Shaping a minibinder against an Immunity protein 45 domain

A tryptophan on a short helix, next to a pair of strands and a loop carrying a valine and an aspartate, was the landmark of this site. It belonged to a bacterial Immunity protein 45 domain-containing protein, the target for a 70-residue helical minibinder. All structures and outcomes here came from computational prediction, and real binding may differ.

The target sequence was: MAKKFKEFNEDLERGLILRCKGQQPYEEYVDFMIVEQQEEQRKYGLMVISGYKAGLMYVSFPKEAISLKGFDLSYEWVKLNWSNWGYVDCALDDVYIIERLAPKSFDDF

The starting binder was: MTEEEREELENLAFAAKQILFFELGEDVVPDVSELSDEDFKELVAEYSDEFSPAVRELFQEVIDEMDAAQ

This is the structural model for those sequences.
């Protein structure tokens, strides 16, 4: 079930999806996956996973975006920095979080 | 400026270049890591009409910070 970003209040695990509503009247939404990279200075970023641009990196976040625990993307950092670092065509109020696909047993195929 | 401030600007500039690549594609921006700040400014100016107002404002804010750092 999708939950509003502003109601999530937890640091964001790799693989979570941010669903961003597009600007009316032309866009319904764009989905981004939170991805992890091996580069310490840009450990977390957003990859587009919907539409014809799926598979492209949109942006890489700076190391300050790493939560104080040293892992996961900081919820507070994203909340404060979305206007400059997020999908700028979508206000934070219109961002929703969708749980990443959970691993399933082989019997589910 | 301080080392911290310089690093912050470099990270912000890189993110803006990634977004420029996302907007314009590899035919215009073949390699984000090799795009100079001057090339970035020139491309933003040349393609200004193709950006949304929000994207245009973001690019201008980054350009203003690049100029202030000179």
């Amino acid at each position: 079930m999708a939950k509003k970003f502003k109601e999530f209040n937890e640091d964001l695990e790799r693989g979570l999806i941010l669903r961003c509503k597009g600007q009316q009247p032309y866009e319904e939404y764009v989905d981004f996956m939170i991805v992890e990279q091996q580069e310490e200075q840009r450990k977390y970023g957003l990859m587009v996973i919907s539409g014809y641009k799926a598979g492209l990196m949109y942006v890489s976040f700076p190391k300050e975006a790493i939560s104080l625990k040293g892992f996961d993307l900081s919820y507070e950092w994203v909340k404060l920095n979305w206007s400059n670092w997020g999908y700028v065509d979508c206000a934070l109020d219109d961002v929703y979080i969708i749980e990443r696909l959970a691993p399933k047993s082989f019997d589910d195929f | 400026m301080t080392e911290e401030e310089r690093e912050e600007l470099e990270n912000l500039a890189f993110a803006a270049k990634q977004i420029l690549f996302f907007e314009l594609g590899e035919d215009v921006v073949p390699d984000v890591s090799e795009l100079s700040d001057e090339d970035f400014k020139e491309l933003v100016a040349e393609y200004s009409d193709e950006f949304s107002p929000a994207v245009r404002e973001l690019f201008q804010e980054v350009i203003d910070e690049m100029d202030a750092a000179q």

The binder's first helix laid Leu12 and Ala15 against that tryptophan, the target's Trp85, and Gln18, Ile19 and Phe22 along the target's strands. Its third helix met the target's Asn84 and Val88. Each mutant was built on the current lead and compared with it.

The E61K mutant ranked better than the starting design. In the binder's third helix, Glu61 had only grazed the target's Asn84, whereas lysine hydrogen-bonded to it, probably helped by its longer reach. Binder Ile19 also gained contact with target Val59. This became the current lead.

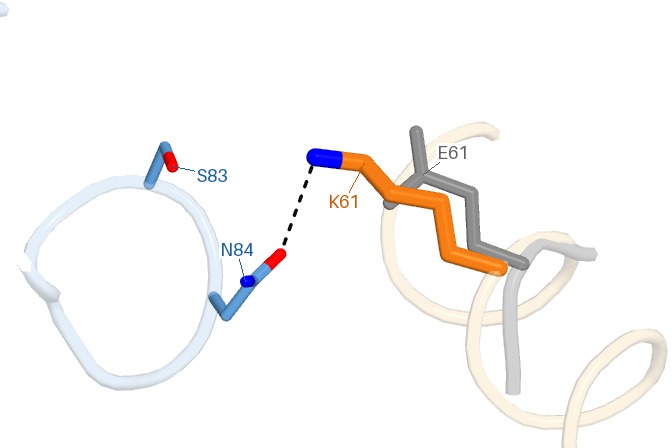
E61K is shown near the target's Ser83 and Asn84, with the old side chain gray, the new one orange and target residues blue. The close-ups each come from a single predicted structure, whose polar contacts are dashed; the text counts only contacts that most of the models share.

With F22T/A54S, the design ranked far worse and was dropped. Binder Phe22 had rested against the target's Val48, Lys53 and Tyr58, and Ala54 against Val88. The mutant could not be placed reliably, so its contacts were unknown. Losing a large aromatic side chain was a plausible cause, but the two edits were not separated.

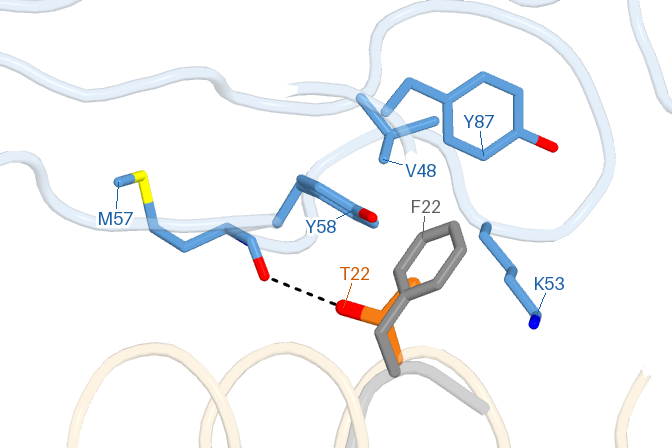
F22T is shown with the target's Val48, Lys53, Met57, Tyr58 and Tyr87.

For A15G/I19K, predicted binding was far stronger. Lys19 kept isoleucine's contacts with the target's Tyr58 and Val59, added Trp85, and hydrogen-bonded to the backbone of Asn84, Trp85 and Gly86. Lysine offers a greasy stem and a tip suited to backbone carbonyls. Gly15 only brushed Trp85, where alanine had packed, and may have made room, while binder Asn11 gained contact with that ring. Both edits entered the current lead, sharing the credit.

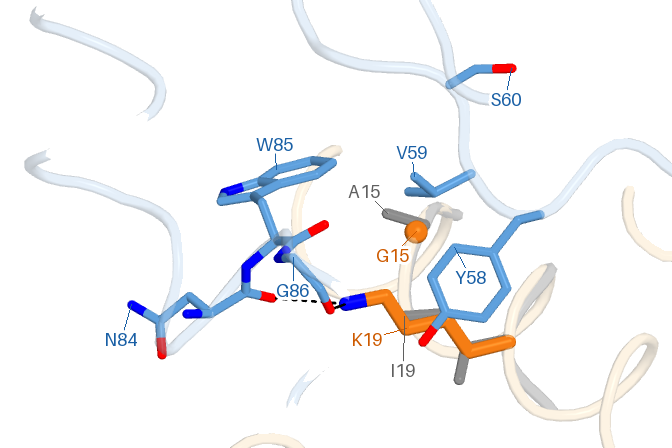
A15G/I19K is shown with the target's Tyr58, Val59, Asn84, Trp85 and Gly86.

The F22W/E23R mutant ranked worse. Trp22 kept the phenylalanine's contacts and added the target's Leu56 and Tyr87, while Arg23 replaced a like-charge encounter with target Asp89 by a salt bridge. Elsewhere, binder Asn11 gained a hydrogen bond to Arg42 and Phe21 lost Leu56. These mostly attractive changes did not explain the result, and neither edit was kept.

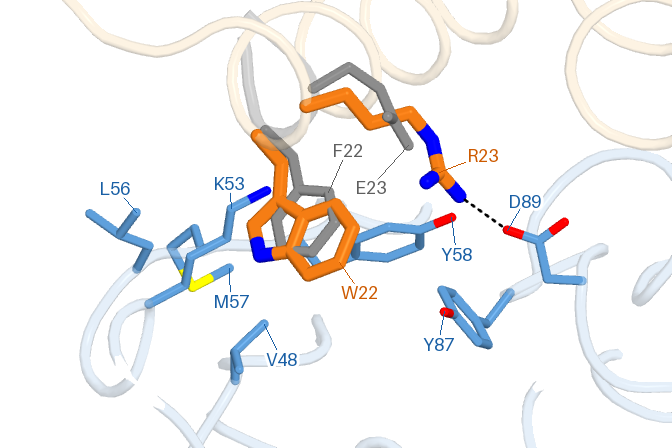
F22W/E23R is shown with the target's Val48, Lys53, Leu56, Tyr58, Tyr87 and Asp89.

Q18M was expected to be a weaker binder than the current lead. Gln18, in the first helix, had hydrogen-bonded to both the side chain and backbone of the target's Ser60. Methionine lay against Tyr58, Val59 and Ser60 but made neither bond, and binder Phe21 lost Leu56. Extra nonpolar contact apparently could not replace the amide's pairing.

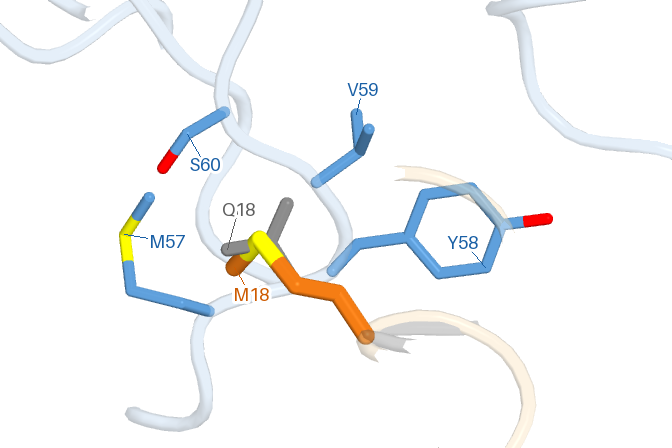
Q18M is shown with the target's Met57, Tyr58, Val59 and Ser60.

L12V ranked far worse. Binder Leu12 had nestled against the target's Asn84 and Trp85, but the shorter valine scarcely reached the tryptophan, and binder Ala54 lost contact with Val88. Hydrophobicity alone seemed insufficient without leucine's length. Valine also favors helices less, which may have added to the cost.

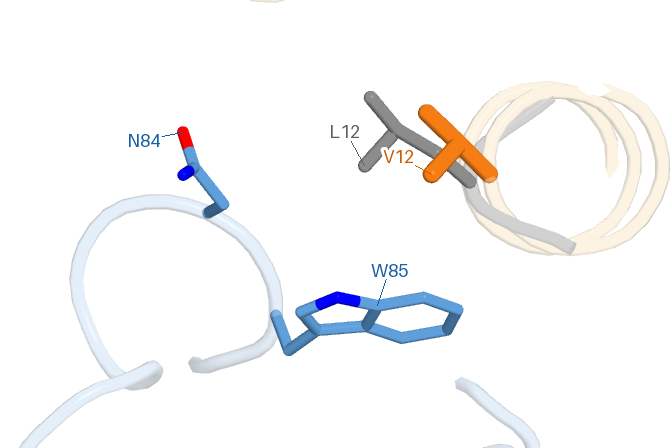
L12V is shown with the target's Asn84 and Trp85.

Predicted binding weakened with K19R. Arginine stayed against the target's Tyr58 and Val59, but lost Trp85 and kept only the Asn84 backbone bond of those lysine had made. Binder Phe21 also lost Leu56. With the charge unchanged, the likely difference was shape: a compact ammonium tip suited this stretch of backbone better than a broad, flat guanidinium.

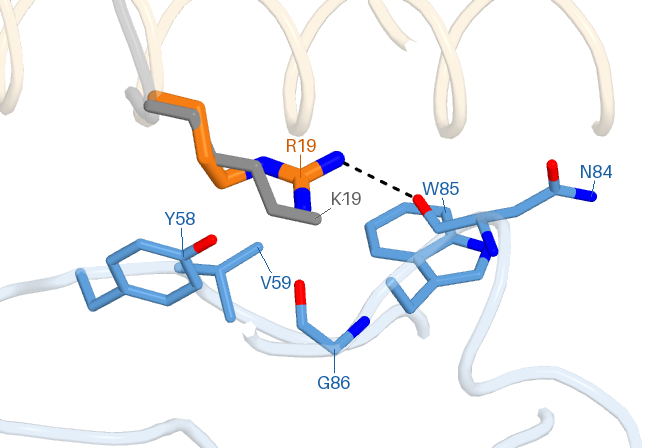
K19R is shown with the target's Tyr58, Val59, Asn84, Trp85 and Gly86.

The G15M/K19I mutant was expected to be a far weaker binder. Met15 pressed against the target's Val59 and Trp85, which glycine had hardly touched. Ile19 retained Tyr58 and Val59 but could not hydrogen-bond to the target's backbone. Binder Glu23 no longer sat close to Asp89, yet that relief did not rescue the design. Lost bonds, crowding at position 15, or both could have been responsible.

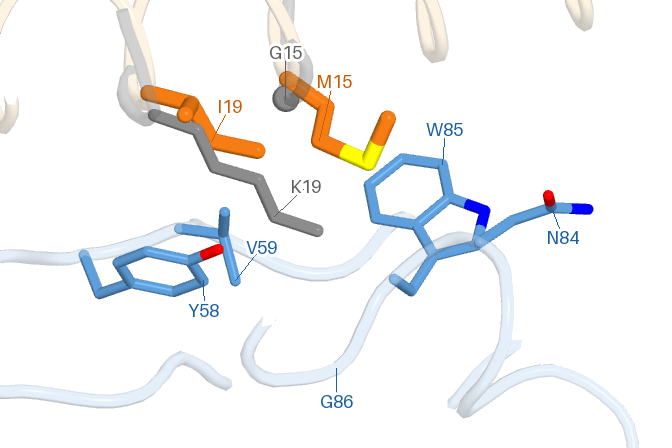
G15M/K19I is shown with the target's Tyr58, Val59, Asn84, Trp85 and Gly86.

L58F ranked better and became the current lead. In the third helix, phenylalanine met the same target residues as leucine, Asn84 and Val88. Binder Lys19 lost its bond to the Trp85 backbone and Ala54 eased away from Val88, so the contacts offered no clear explanation. The broader ring may simply have covered this patch more fully.

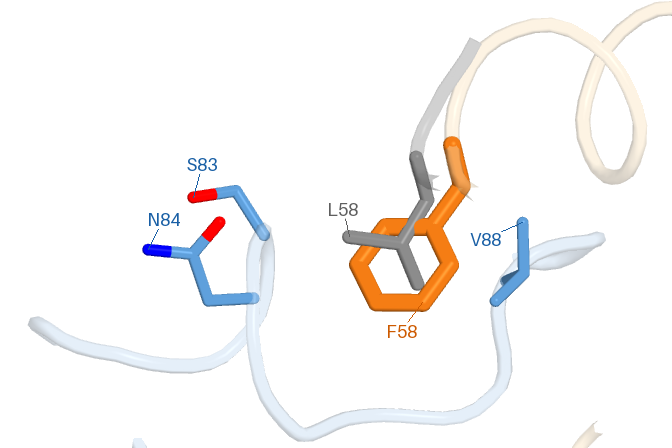
L58F is shown with the target's Ser83, Asn84 and Val88.

For E23S/V55D, predicted binding was weaker. Ser23 removed one negative charge from near the target's Asp89 and only skimmed Lys53, but Asp55 brought another close to Asp89 while giving up valine's contact with Val88. Binder Phe22 gained Leu56 and Ala54 regained Val88. Trading a nonpolar contact for repulsion was the likelier problem, though it was not tested alone.

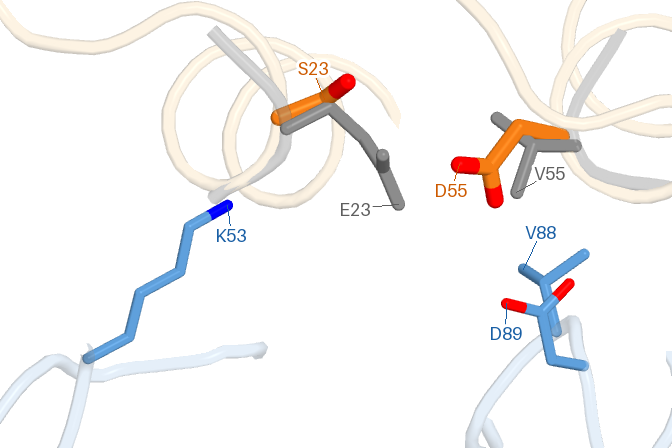
E23S/V55D is shown with the target's Lys53, Val88 and Asp89.

F21Q/A54N/V55T was expected to be a stronger binder. Asn54 lay against the target's Asp89 and hydrogen-bonded to it, where alanine had made only glancing contact. Thr55, shaped much like valine, stayed on Val88. Gln21 gave up target Leu56, which binder Phe22 picked up, while Lys19 lost Val88 and Glu23 was no longer close to Asp89. A neutral donor beside the aspartate made chemical sense, but no edit could be credited individually. All three joined the current lead.

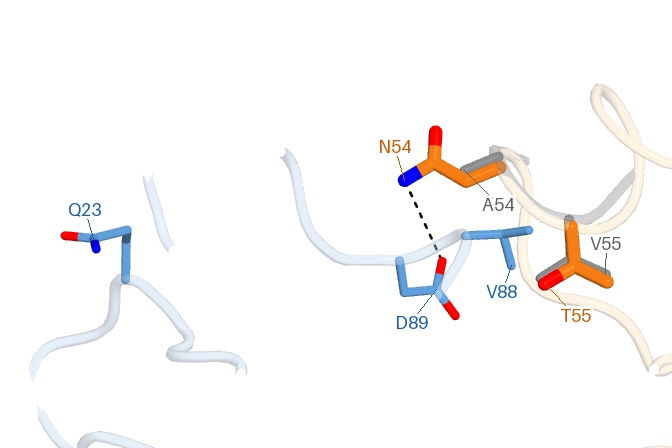
A54N/V55T is shown with the target's Gln23, Val88 and Asp89.

The F14M/F22L mutant ranked worse. Met14 lay against the target's Arg42 as phenylalanine had, and binder Asn11 gained a backbone hydrogen bond to that arginine. Leu22 kept Lys53, Leu56 and Tyr58 but no longer reached Val48. A less well filled patch could have explained the decline, as could losing an aromatic ring beside Arg42.

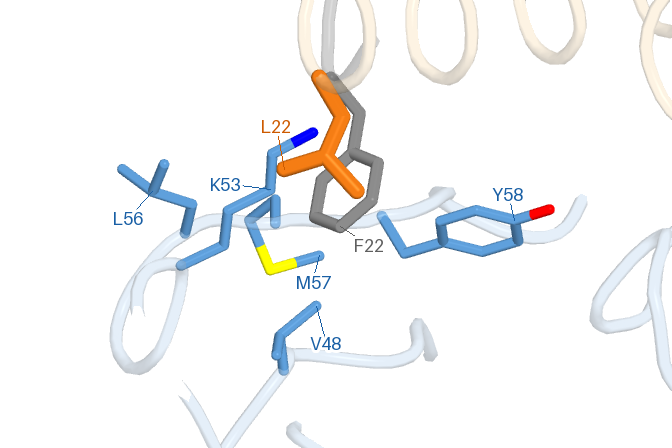
F22L is shown with the target's Val48, Lys53, Leu56, Met57 and Tyr58.

E23V left the ranking about the same, and the current lead stayed. Glutamate and valine alike only grazed the target's Lys53, and binder Thr55 lost contact with Val88. This position in the first helix appeared to contribute little.

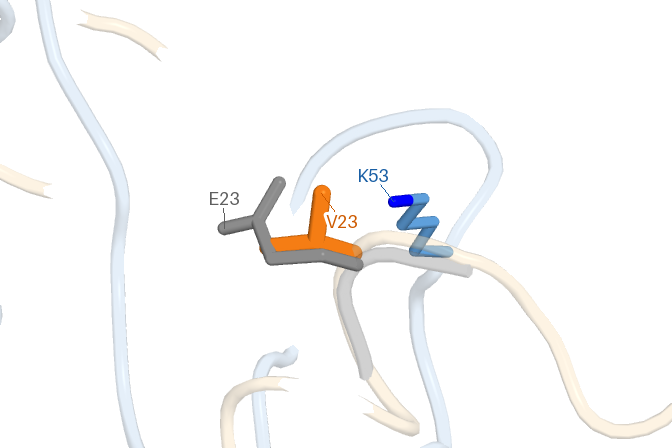
E23V is shown with the target's Lys53.

With F58Y, predicted binding was essentially unchanged. Tyrosine preserved the ring's contacts with the target's Asn84 and Val88 and added a hydrogen bond to the Asn84 backbone. That bond may only have repaid the cost of taking the hydroxyl out of water. Phenylalanine was retained.

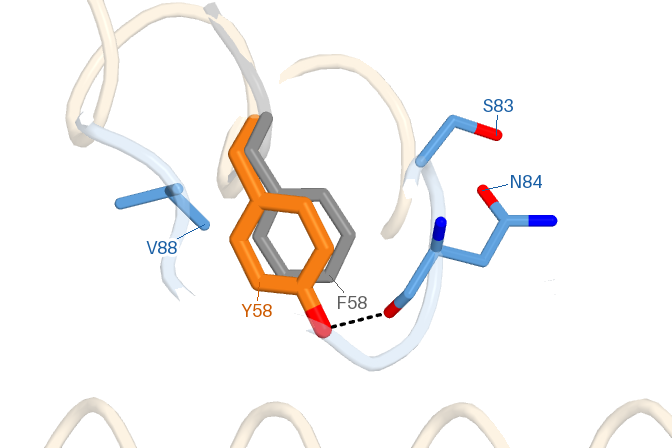
F58Y is shown with the target's Ser83, Asn84 and Val88.

Q18H/F58I ranked far worse. The edits replaced the binder's amide at target Ser60 and its ring on Asn84 and Val88, and no trustworthy bound arrangement emerged. Disturbing both contacting helices at once may have been too much, but the blame could not be divided.

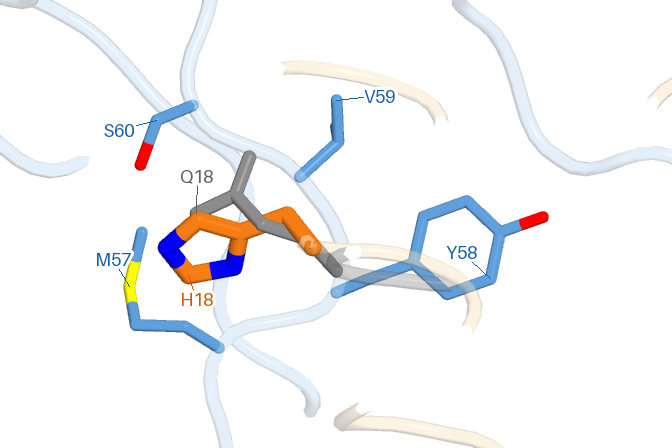
Q18H is shown with the target's Met57, Tyr58, Val59 and Ser60.

E23R on its own ranked about level with the current lead and was not kept. Where glutamate had hardly engaged the target, arginine touched Tyr26, hydrogen-bonded to Tyr87 and formed a salt bridge with Asp89. Binder Ser52 gained Tyr26 and Lys19 gained Val88, though Thr55 lost it. The arginine's closeness to the target's positive Lys53 may have offset the gains. This result also cast suspicion on the tryptophan in F22W/E23R, although that mutant had a different parent.

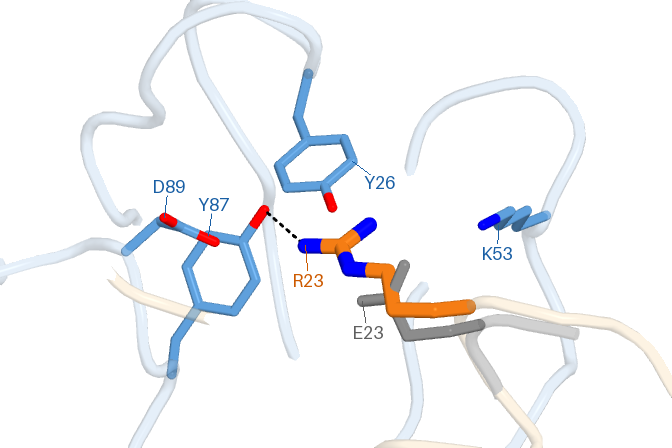
E23R is shown with the target's Tyr26, Lys53, Tyr87 and Asp89.

Q18K gave weaker predicted binding. Lysine touched only the target's Val59 and lost both bonds to Ser60. Binder Leu12 also lost Trp85, Lys19 its bond to Asn84, and Thr55 its contact with Val88. As with methionine, the result suggested that glutamine's amide, which can both donate and accept hydrogen bonds, helped seat the helix.

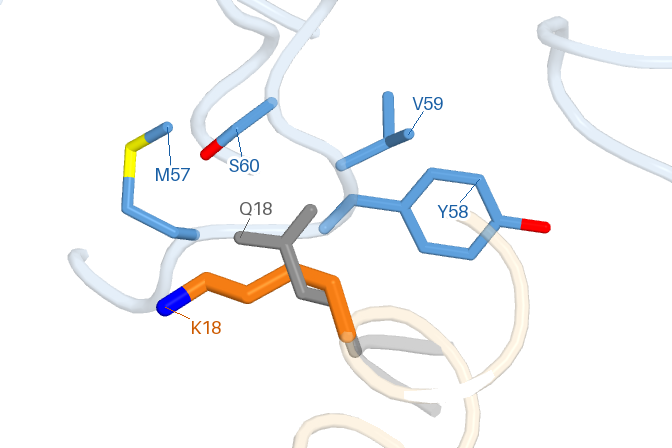
Q18K is shown with the target's Met57, Tyr58, Val59 and Ser60.

The G15E/F58Y mutant ranked far worse. Glu15 pushed against the target's Val59 and Trp85, and Tyr58 of the binder touched only Val88. Despite new hydrogen bonds from binder Asn11 and Lys19, Asn11 lost contact with Pro62, Leu12 with Asn84, and Gln18 some of its packing on Ser60. Because F58Y alone had been neutral, the glutamate was the likely cause, wedging bulk and charge into a tight, nonpolar spot.

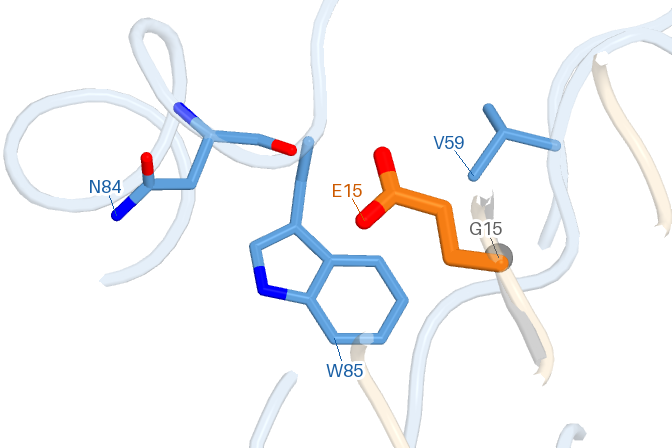
G15E is shown with the target's Val59, Asn84 and Trp85.

The best design overall carried A15G/I19K/F21Q/A54N/V55T/L58F/E61K. It ranked far better than the start, and its interface was predicted with confidence.

Its sequence was: MTEEEREELENLAFGAKQKLQFELGEDVVPDVSELSDEDFKELVAEYSDEFSPNTREFFQKVIDEMDAAQ

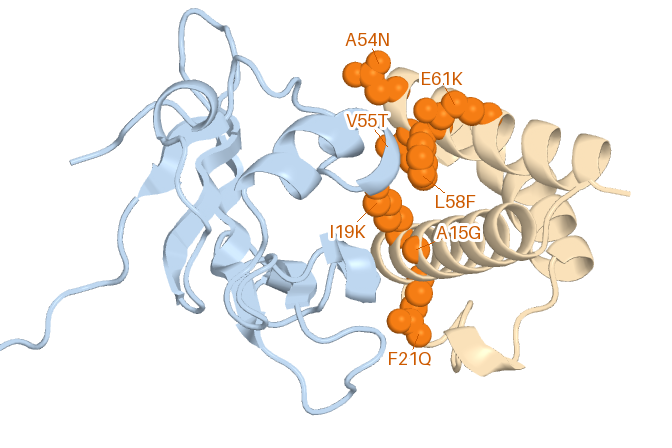
The whole final complex is shown with the target pale blue, the binder pale orange and the side chains that differ from the start as orange spheres.

The predictions favored a first helix fitted closely to the target's Trp85 and strands. That meant leucine at binder position 12 against Trp85, glycine at 15, glutamine at 18 to pair with Ser60, and lysine at 19 to reach the backbone of Asn84 and Gly86. Phenylalanine remained the choice at 22, on Val48, Lys53, Leu56 and Tyr58, and at 14, on Arg42, though neither was varied alone.

In the third helix, they favored an aromatic ring at 58 over the target's Asn84 and Val88, and lysine at 61 to bond with Asn84. Asparagine at 54 beside Asp89 and threonine at 55 on Val88 were supported as a set with glutamine at 21. Position 23 tolerated quite different side chains. The changes to avoid were a shorter side chain at 12, bulk at 15, loss of the amide at 18, arginine at 19 and, probably, an acid at 55 near Asp89. Additional contacts alone were no assurance of stronger predicted binding.